A lone tyrosine is the only aromatic residue in this site on a DUF503 domain-containing protein from a Gemmatimonadota bacterium, a surface built mostly from strands and loops. The binder is an 89-residue minibinder with three helices. All structures and binding outcomes here are computed predictions, not measurements.

Target sequence: MSIAVMGCNMEIKLGQSCSLKDKRRVINSIKERLKKNFNLALAEVGTMNEWQYAELAMVTVSNDIRHANSVISKAINFIEKDVRIELLDYELERL

Starting design: MSRRRRKLSREEREEEFEDFLEAVEELLEQTLRNLEEFKRSSSGSESRSVERLIKRLRRLIKKFRDEVKDEEEFKEWKKQFKEAFREFR

This is the structural model for those sequences.
């Protein structure tokens, strides 16, 4: 029996953001909604001083790699549906 | 072009890296809490395996807090982190 740990880094554009305060408000909303809907650890990484760009890192833990992949895929789909942001790129890594 | 970057002063680069380290620590702490919750619903050999990973992660987090101050130290810590998780695959 083994533990599966999956990570995902996402690059996001916030096309409507007009200030760092606007960016942080949107990013915090996304982080909160993701954590409530999915079993994820989540943090904003990278360039925090950019108004219109963010990098988010997600980590999920499961005893089944297929389930861990499913959680990450569902989280990505959730983010893709948010009209306040545009998902530019993502990269998955099994830890 | 999908990213916007500007040239940063040395002070700005140092502040950005400190913010990055803080974000990484937050991610590690959340992961640890999720593992602890997972352990509470596990039993037998699964519980023992999760407990070993939890102990290893706690040690790695302490090392992160105590020793990682710059990019080179982070790279070394990250290497140790990946090695530790490989043992549980």
């Amino acid at each position: 029996m083994s533990i599966a740990v999956m990570g995902c880094n996402m690059e996001i554009k916030l096309g409507q953001s007009c200030s760092l305060k606007d960016k942080r408000r949107v990013i915090n909303s996304i982080k909160e909604r993701l954590k409530k809907n999915f079993n994820l650890a989540l943090a904003e990484v990278g360039t925090m001083n950019e108004w219109q760009y963010a990098e988010l890192a997600m980590v999920t833990v499961s005893n089944d790699i297929r389930h861990a992949n499913s959680v990450i895929s569902k989280a990505i789909n959730f983010i893709e549906k948010d009209v306040r942001i545009e998902l530019l790129d993502y990269e998955l890594e099994r830890l | 072009m999908s990213r916007r970057r500007r040239k940063l002063s040395r002070e700005e680069r140092e502040e950005e890296f400190e913010d990055f380290l803080e974000a990484v620590e937050e991610l590690l702490e959340q992961t640890l809490r999720n593992l602890e919750e997972f352990k509470r619903s596990s039993s037998g050999s699964e519980s023992r395996s999760v407990e070993r990973l939890i102990k290893r992660l706690r040690r790695l987090i302490k090392k992160f807090r105590d020793e990682v101050k710059d990019e080179e130290e982070f790279k070394e810590w990250k290497k140790q982190f990946k090695e530790a998780f490989r043992e549980f695959r």

Target residues are always labelled as such; all others are the binder's. Initially, helix 1 lies across the target's strands, helix 2 meets the target's N-terminus, and helix 3 reaches target V5 and E93. Each round mutates the best design so far, called the parent.

## Round 1: L35R and E46A

The predicted binding outcome for L35R with E46A, relative to the parent, is a loss. L35 rests against target V61, whereas arginine finds no stable partner. Alanine gives up E46's packing on target M1 and hydrogen bond to target N63. The binder shifts, trading contacts along helix 1, and either mutation could be responsible.

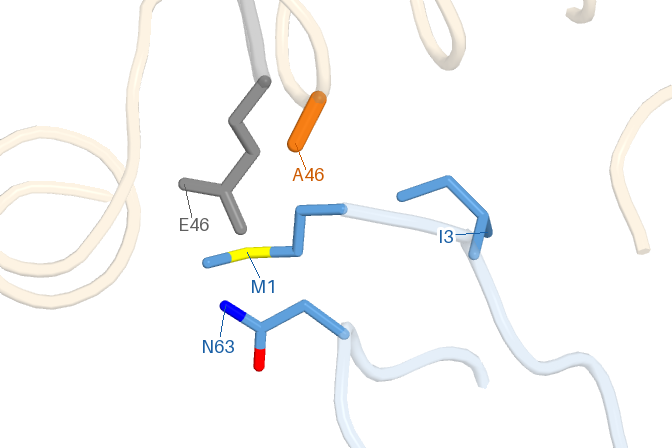
E46A with target M1, I3 and N63, showing the old side chain in gray, the new in orange and target residues in blue. Here and below, any dashes link polar atoms that lie close in one sampled model; some don't hold up in repeat predictions, and the text doesn't count them.

## Round 2: E26M

E26M is predicted to destabilize the complex. On helix 1, E26 forms a salt bridge with target K31, while neutral methionine makes no lasting contact. Removing the negative charge near that lysine probably explains the cost.

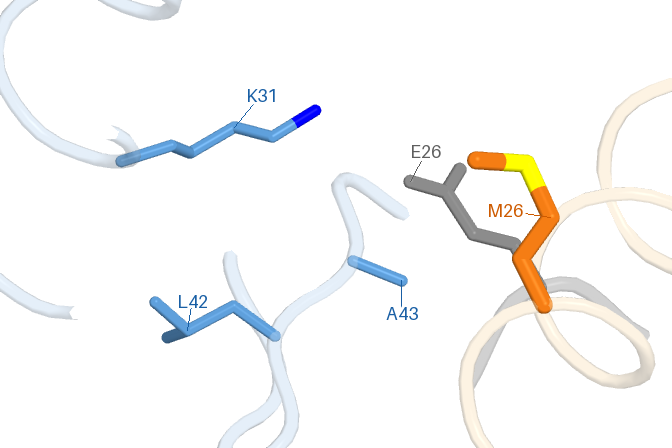
E26M with target K31, L42 and A43.

## Round 3: E16T and F85W

Benchmarked against the parent, the E16T and F85W variant ranks far lower for predicted binding. In the parent, E16 on helix 1 grazes target G46 and T47, and F85 on helix 3 sits against target V5. The variant cannot be placed reliably. Tryptophan may fit poorly there, but its effect is not isolated.

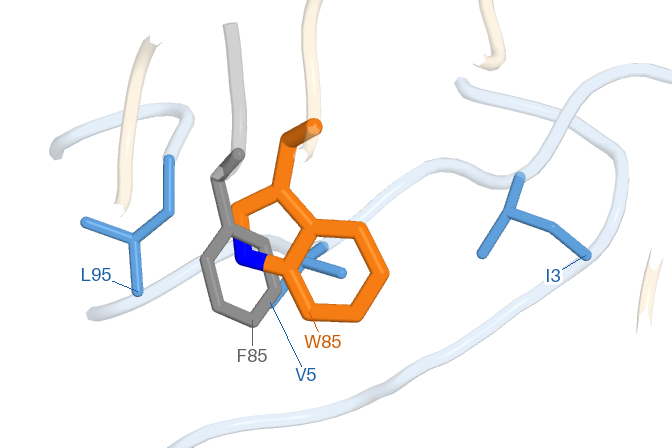
F85W with target I3, V5 and L95.

## Round 4: R4K and F20A

For R4K with F20A, the modelled binding outcome is a loss. Alanine on helix 1 scarcely reaches target V45, which F20 packs against, and the binder shifts. Loop residue R4 has only marginal contact with target E50 and Y53 to lose, so the missing ring seems the likelier cause.

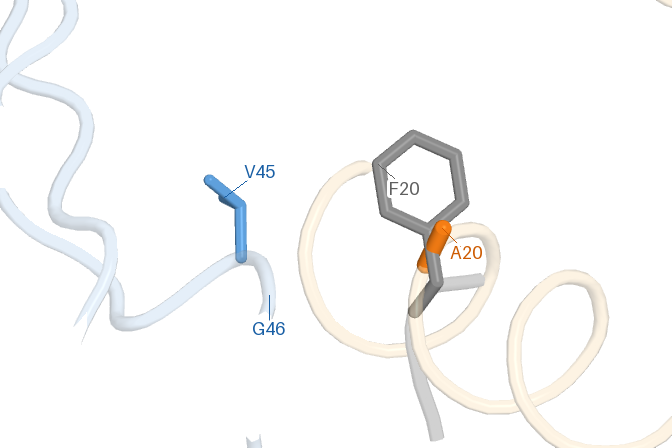
F20A with target V45 and G46.

## Round 5: R4L and L35V

R4L with L35V leaves the predicted stability of the complex about unchanged. L4 only brushes target E50, valine preserves the packing on target V61, and F88 gains a backbone hydrogen bond with target I3. A smaller hydrophobic residue appears adequate at position 35, but neither mutation is kept.

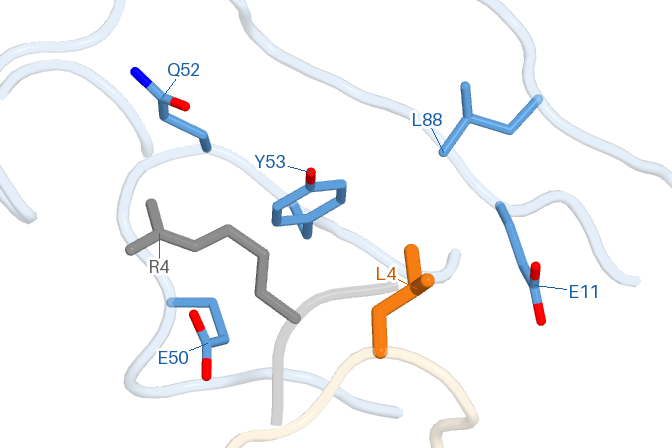
R4L with target E11, E50, Q52, Y53 and L88.

## Round 6: R3K and Q30L

Against the parent, the R3K and Q30L variant ranks lower for computed binding. Lysine retains the charge of loop residue R3 but not its salt bridge to target E11. On helix 1, leucine still contacts target A41 but cannot reproduce Q30's hydrogen bond to the backbone of target L42. Either polar loss could matter.

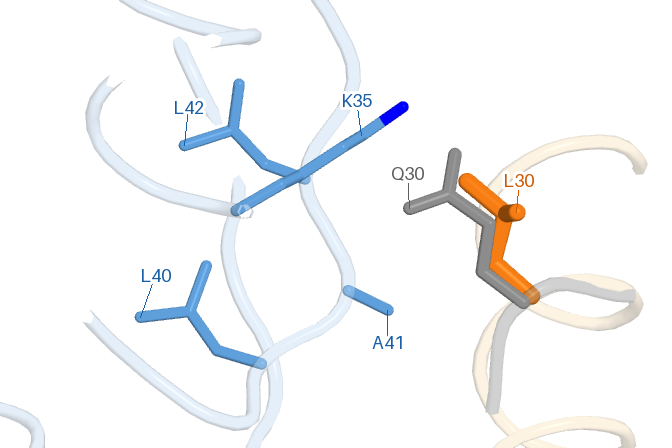
Q30L with target K35, L40, A41 and L42.

## Round 7: E16F and F85Q

The expected binding outcome for E16F with F85Q is a large loss. No dependable arrangement of the complex emerges. Polar glutamine may be a poor substitute for phenylalanine against target V5, but positions 16 and 85 again change together, so their roles remain entangled.

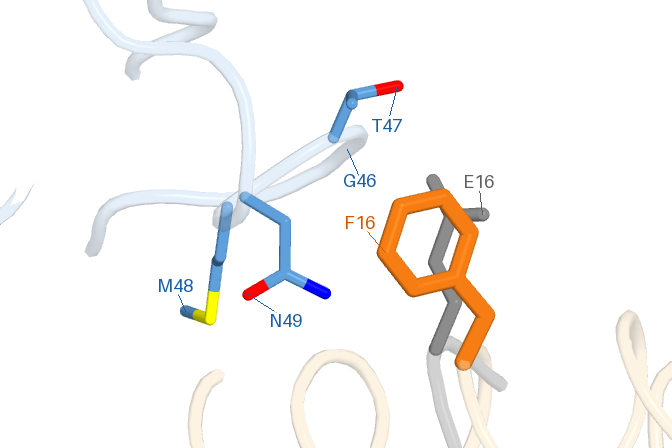
E16F with target G46, T47, M48 and N49, the variant overlaid on the parent's pose.

## Round 8: R3Y and R89L

Together, R3Y and R89L destabilize the modelled complex. At the binder's C-terminus, leucine removes a like-charge pairing with target R94 and still packs against it. Tyrosine, however, forfeits the salt bridge to target E11, which plausibly outweighs any relief from repulsion.

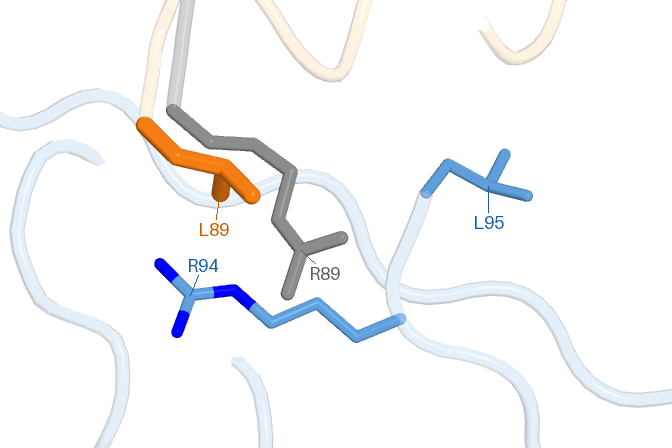
R89L with target R94 and L95.

## Round 9: N34G and L35R

The N34G and L35R variant ranks about level with the parent for predicted binding. Glycine drops N34's faint contacts with target N39, L40 and A41. The binder sits differently, and R35, no longer contacting target V61, packs against and hydrogen-bonds to target M1 and N63. These new partners may compensate; the parent is retained.

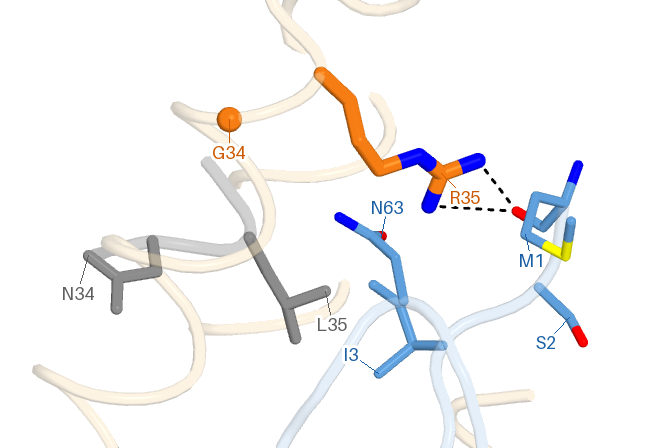
L35R and N34G with target M1, S2, I3 and N63, the parent overlaid on the new pose.

## Round 10: A23I

Relative to the parent, the computed binding outcome for A23I is a large loss. A23 on helix 1 lies against target V45, and with isoleucine the binder has no trustworthy placement. A bulky, β-branched side chain probably prevents the helix from seating on the strand.

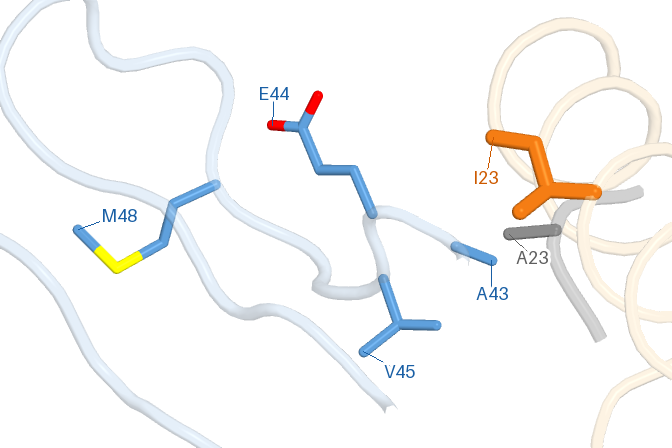
A23I with target A43, E44, V45 and M48.

## Round 11: R4K and L27Y

R4K with L27Y is predicted to destabilize the complex severely. In the parent, L27 on helix 1 nestles among target A41, L42, A43, A57 and V59; the variant's position is uncertain. Since R4 is peripheral, the likelier explanation is that this nonpolar patch cannot accommodate tyrosine's ring and hydroxyl.

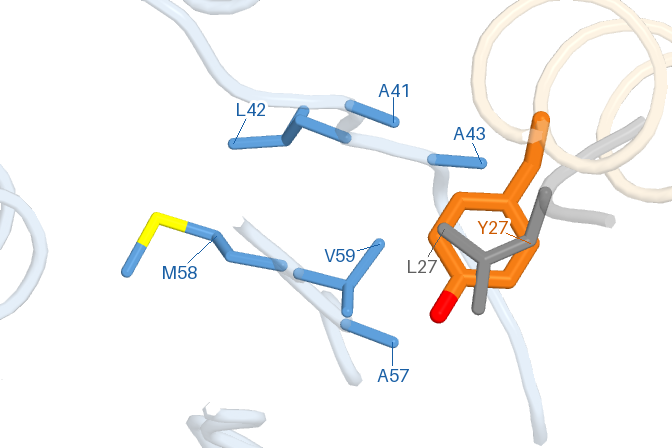
L27Y with target A41, L42, A43, A57, M58 and V59.

## Round 12: D19R and A23M

Compared with the parent, the D19R and A23M variant ranks lower for modelled binding. On helix 1, arginine loosens D19's contact with target M48. Methionine meets target E44 instead of target V45, and L27 loses target A57. Crowding at position 23 may again contribute, perhaps softened by methionine's flexibility.

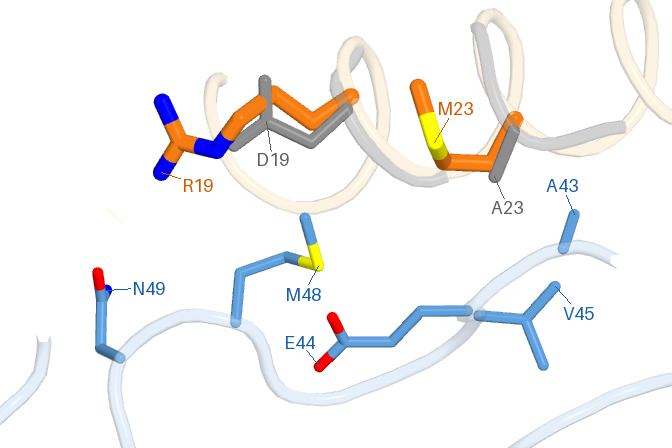
A23M and D19R with target A43, E44, V45, M48 and N49.

## Round 13: D19F and E46L

The predicted binding outcome for D19F with E46L is a gain. F19 keeps the contact with target M48 and adds target E44. On helix 2, L46 stays against target M1 without the hydrogen bond to target N63, while F88 gains packing on target I3. Nonpolar side chains plausibly suit the two target methionines better than carboxylates do, although neither mutation is tested alone. Both are carried forward.

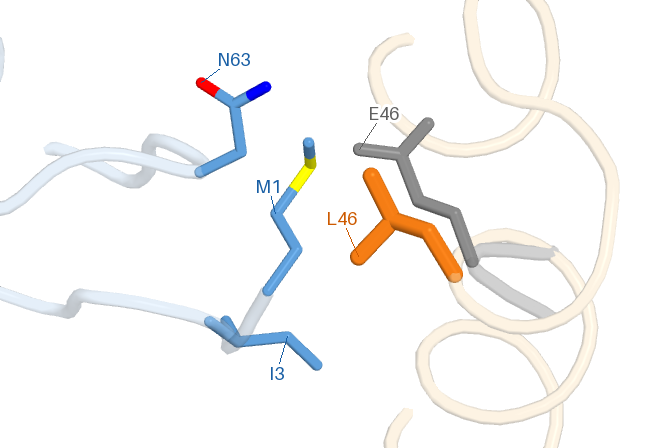
E46L with target M1, I3 and N63.

## Round 14: E26D and S49F

E26D with S49F stabilizes the modelled complex. S49 on helix 2 hardly reaches target I3, whereas phenylalanine spreads over target M1, S2 and I3. The shorter D26 remains negative but loses the salt bridge to target K31, and F38, V50 and F88 each shed a contact. The ring's packing may outweigh these losses. Both mutations enter the parent.

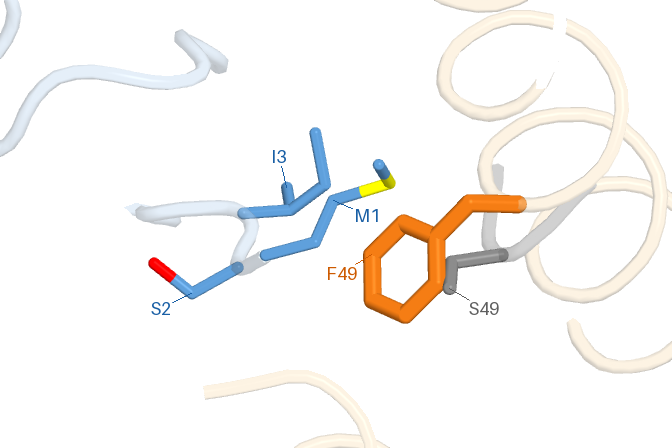
S49F with target M1, S2 and I3.

## Round 15: M1F and T31I

Benchmarked against the parent, the M1F and T31I variant ranks about equally for predicted binding. The binder's first residue, previously unengaged, now skims target E11 and D89. On helix 1, I31 firms up a marginal contact with target V59, and Q30 gains a hydrogen bond to target K35. The contacts do not explain the absence of a gain, and neither mutation is kept.

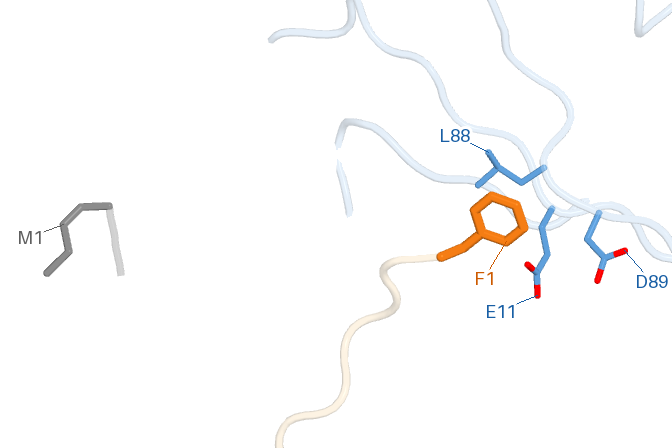
Binder M1F with target E11, L88 and D89, the parent overlaid on the new pose.

## Round 16: F38L

For F38L, the computed binding outcome is a gain over the parent. This helix 1 position switches its packing from target N63 to target S62. Meanwhile L46 picks up target N63, and E16 settles against target M48. The smaller leucine may let the helices fit more closely, and it is carried forward.

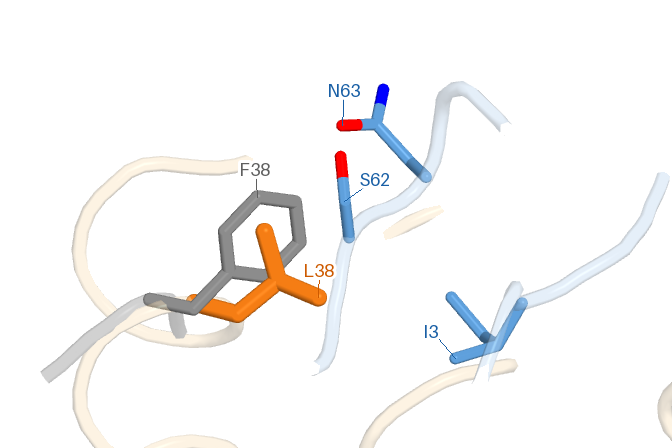
F38L with target I3, S62 and N63.

## Round 17: S2L

S2L leaves the expected stability of the complex essentially unchanged. Loop residue S2 only grazes target E11, whereas leucine packs against target E11 and T47 and adds a backbone hydrogen bond to the former. R3 loses its contact with target Y53, possibly cancelling the benefit. The parent stands.

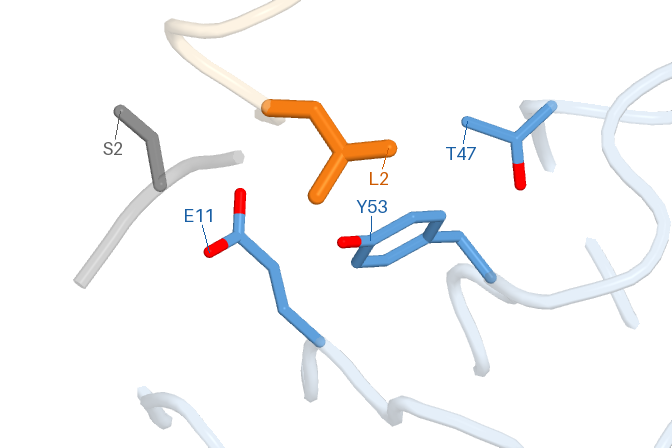
Binder S2L with target E11, T47 and Y53, the parent overlaid on the new pose.

## Round 18: R5V and F88I

The R5V and F88I variant ranks far below the parent for predicted binding. Valine removes loop residue R5's salt bridge to target E50, and I88 on helix 3 lacks F88's main-chain hydrogen bond with target I3. L38 also leaves target S62. Releasing both ends of the binder may explain the large drop, and both mutations are discarded.

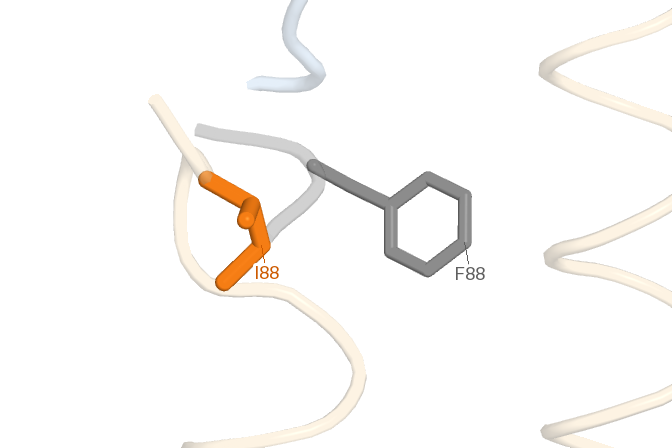
F88I, the parent overlaid on the new pose, with no target residue near enough to draw.

## Final design

The best design comes from round 16 and carries D19F, E26D, F38L, E46L and S49F. Its predicted binding is far better than that of the starting design, and its interface is modelled with confidence.

Final sequence: MSRRRRKLSREEREEEFEFFLEAVEDLLEQTLRNLEELKRSSSGSLSRFVERLIKRLRRLIKKFRDEVKDEEEFKEWKKQFKEAFREFR

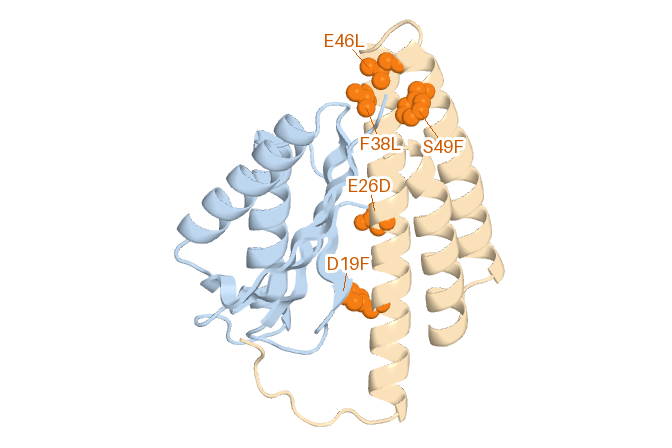
The final complex, with the target pale blue, the binder pale orange and side chains that differ from the start as orange spheres.

## What the predictions favor

The predictions favor a closely fitted nonpolar face on helix 1: F20 and a small A23 against target V45, L27 on target A41, L42 and A43, leucine or valine at 35 against target V61, and leucine over phenylalanine at 38. They also favor hydrophobic cover for the target's loops, with F19 on target M48 and L46 and F49 around target M1, although these come from paired mutations.

The preferred designs keep salt bridges from R3 to target E11 and R5 to target E50, Q30's hydrogen bond to target L42, and an acidic residue at 26. Helix 3 holds F85 against target V5 and F88 beside target I3.

The clearest change to avoid is a bulky branched residue at 23. Paired mutations also argue against tyrosine at 27, alanine at 20, and replacing E16 together with F85 or R5 together with F88. Extra contacts from the binder's first two residues bring no predicted advantage.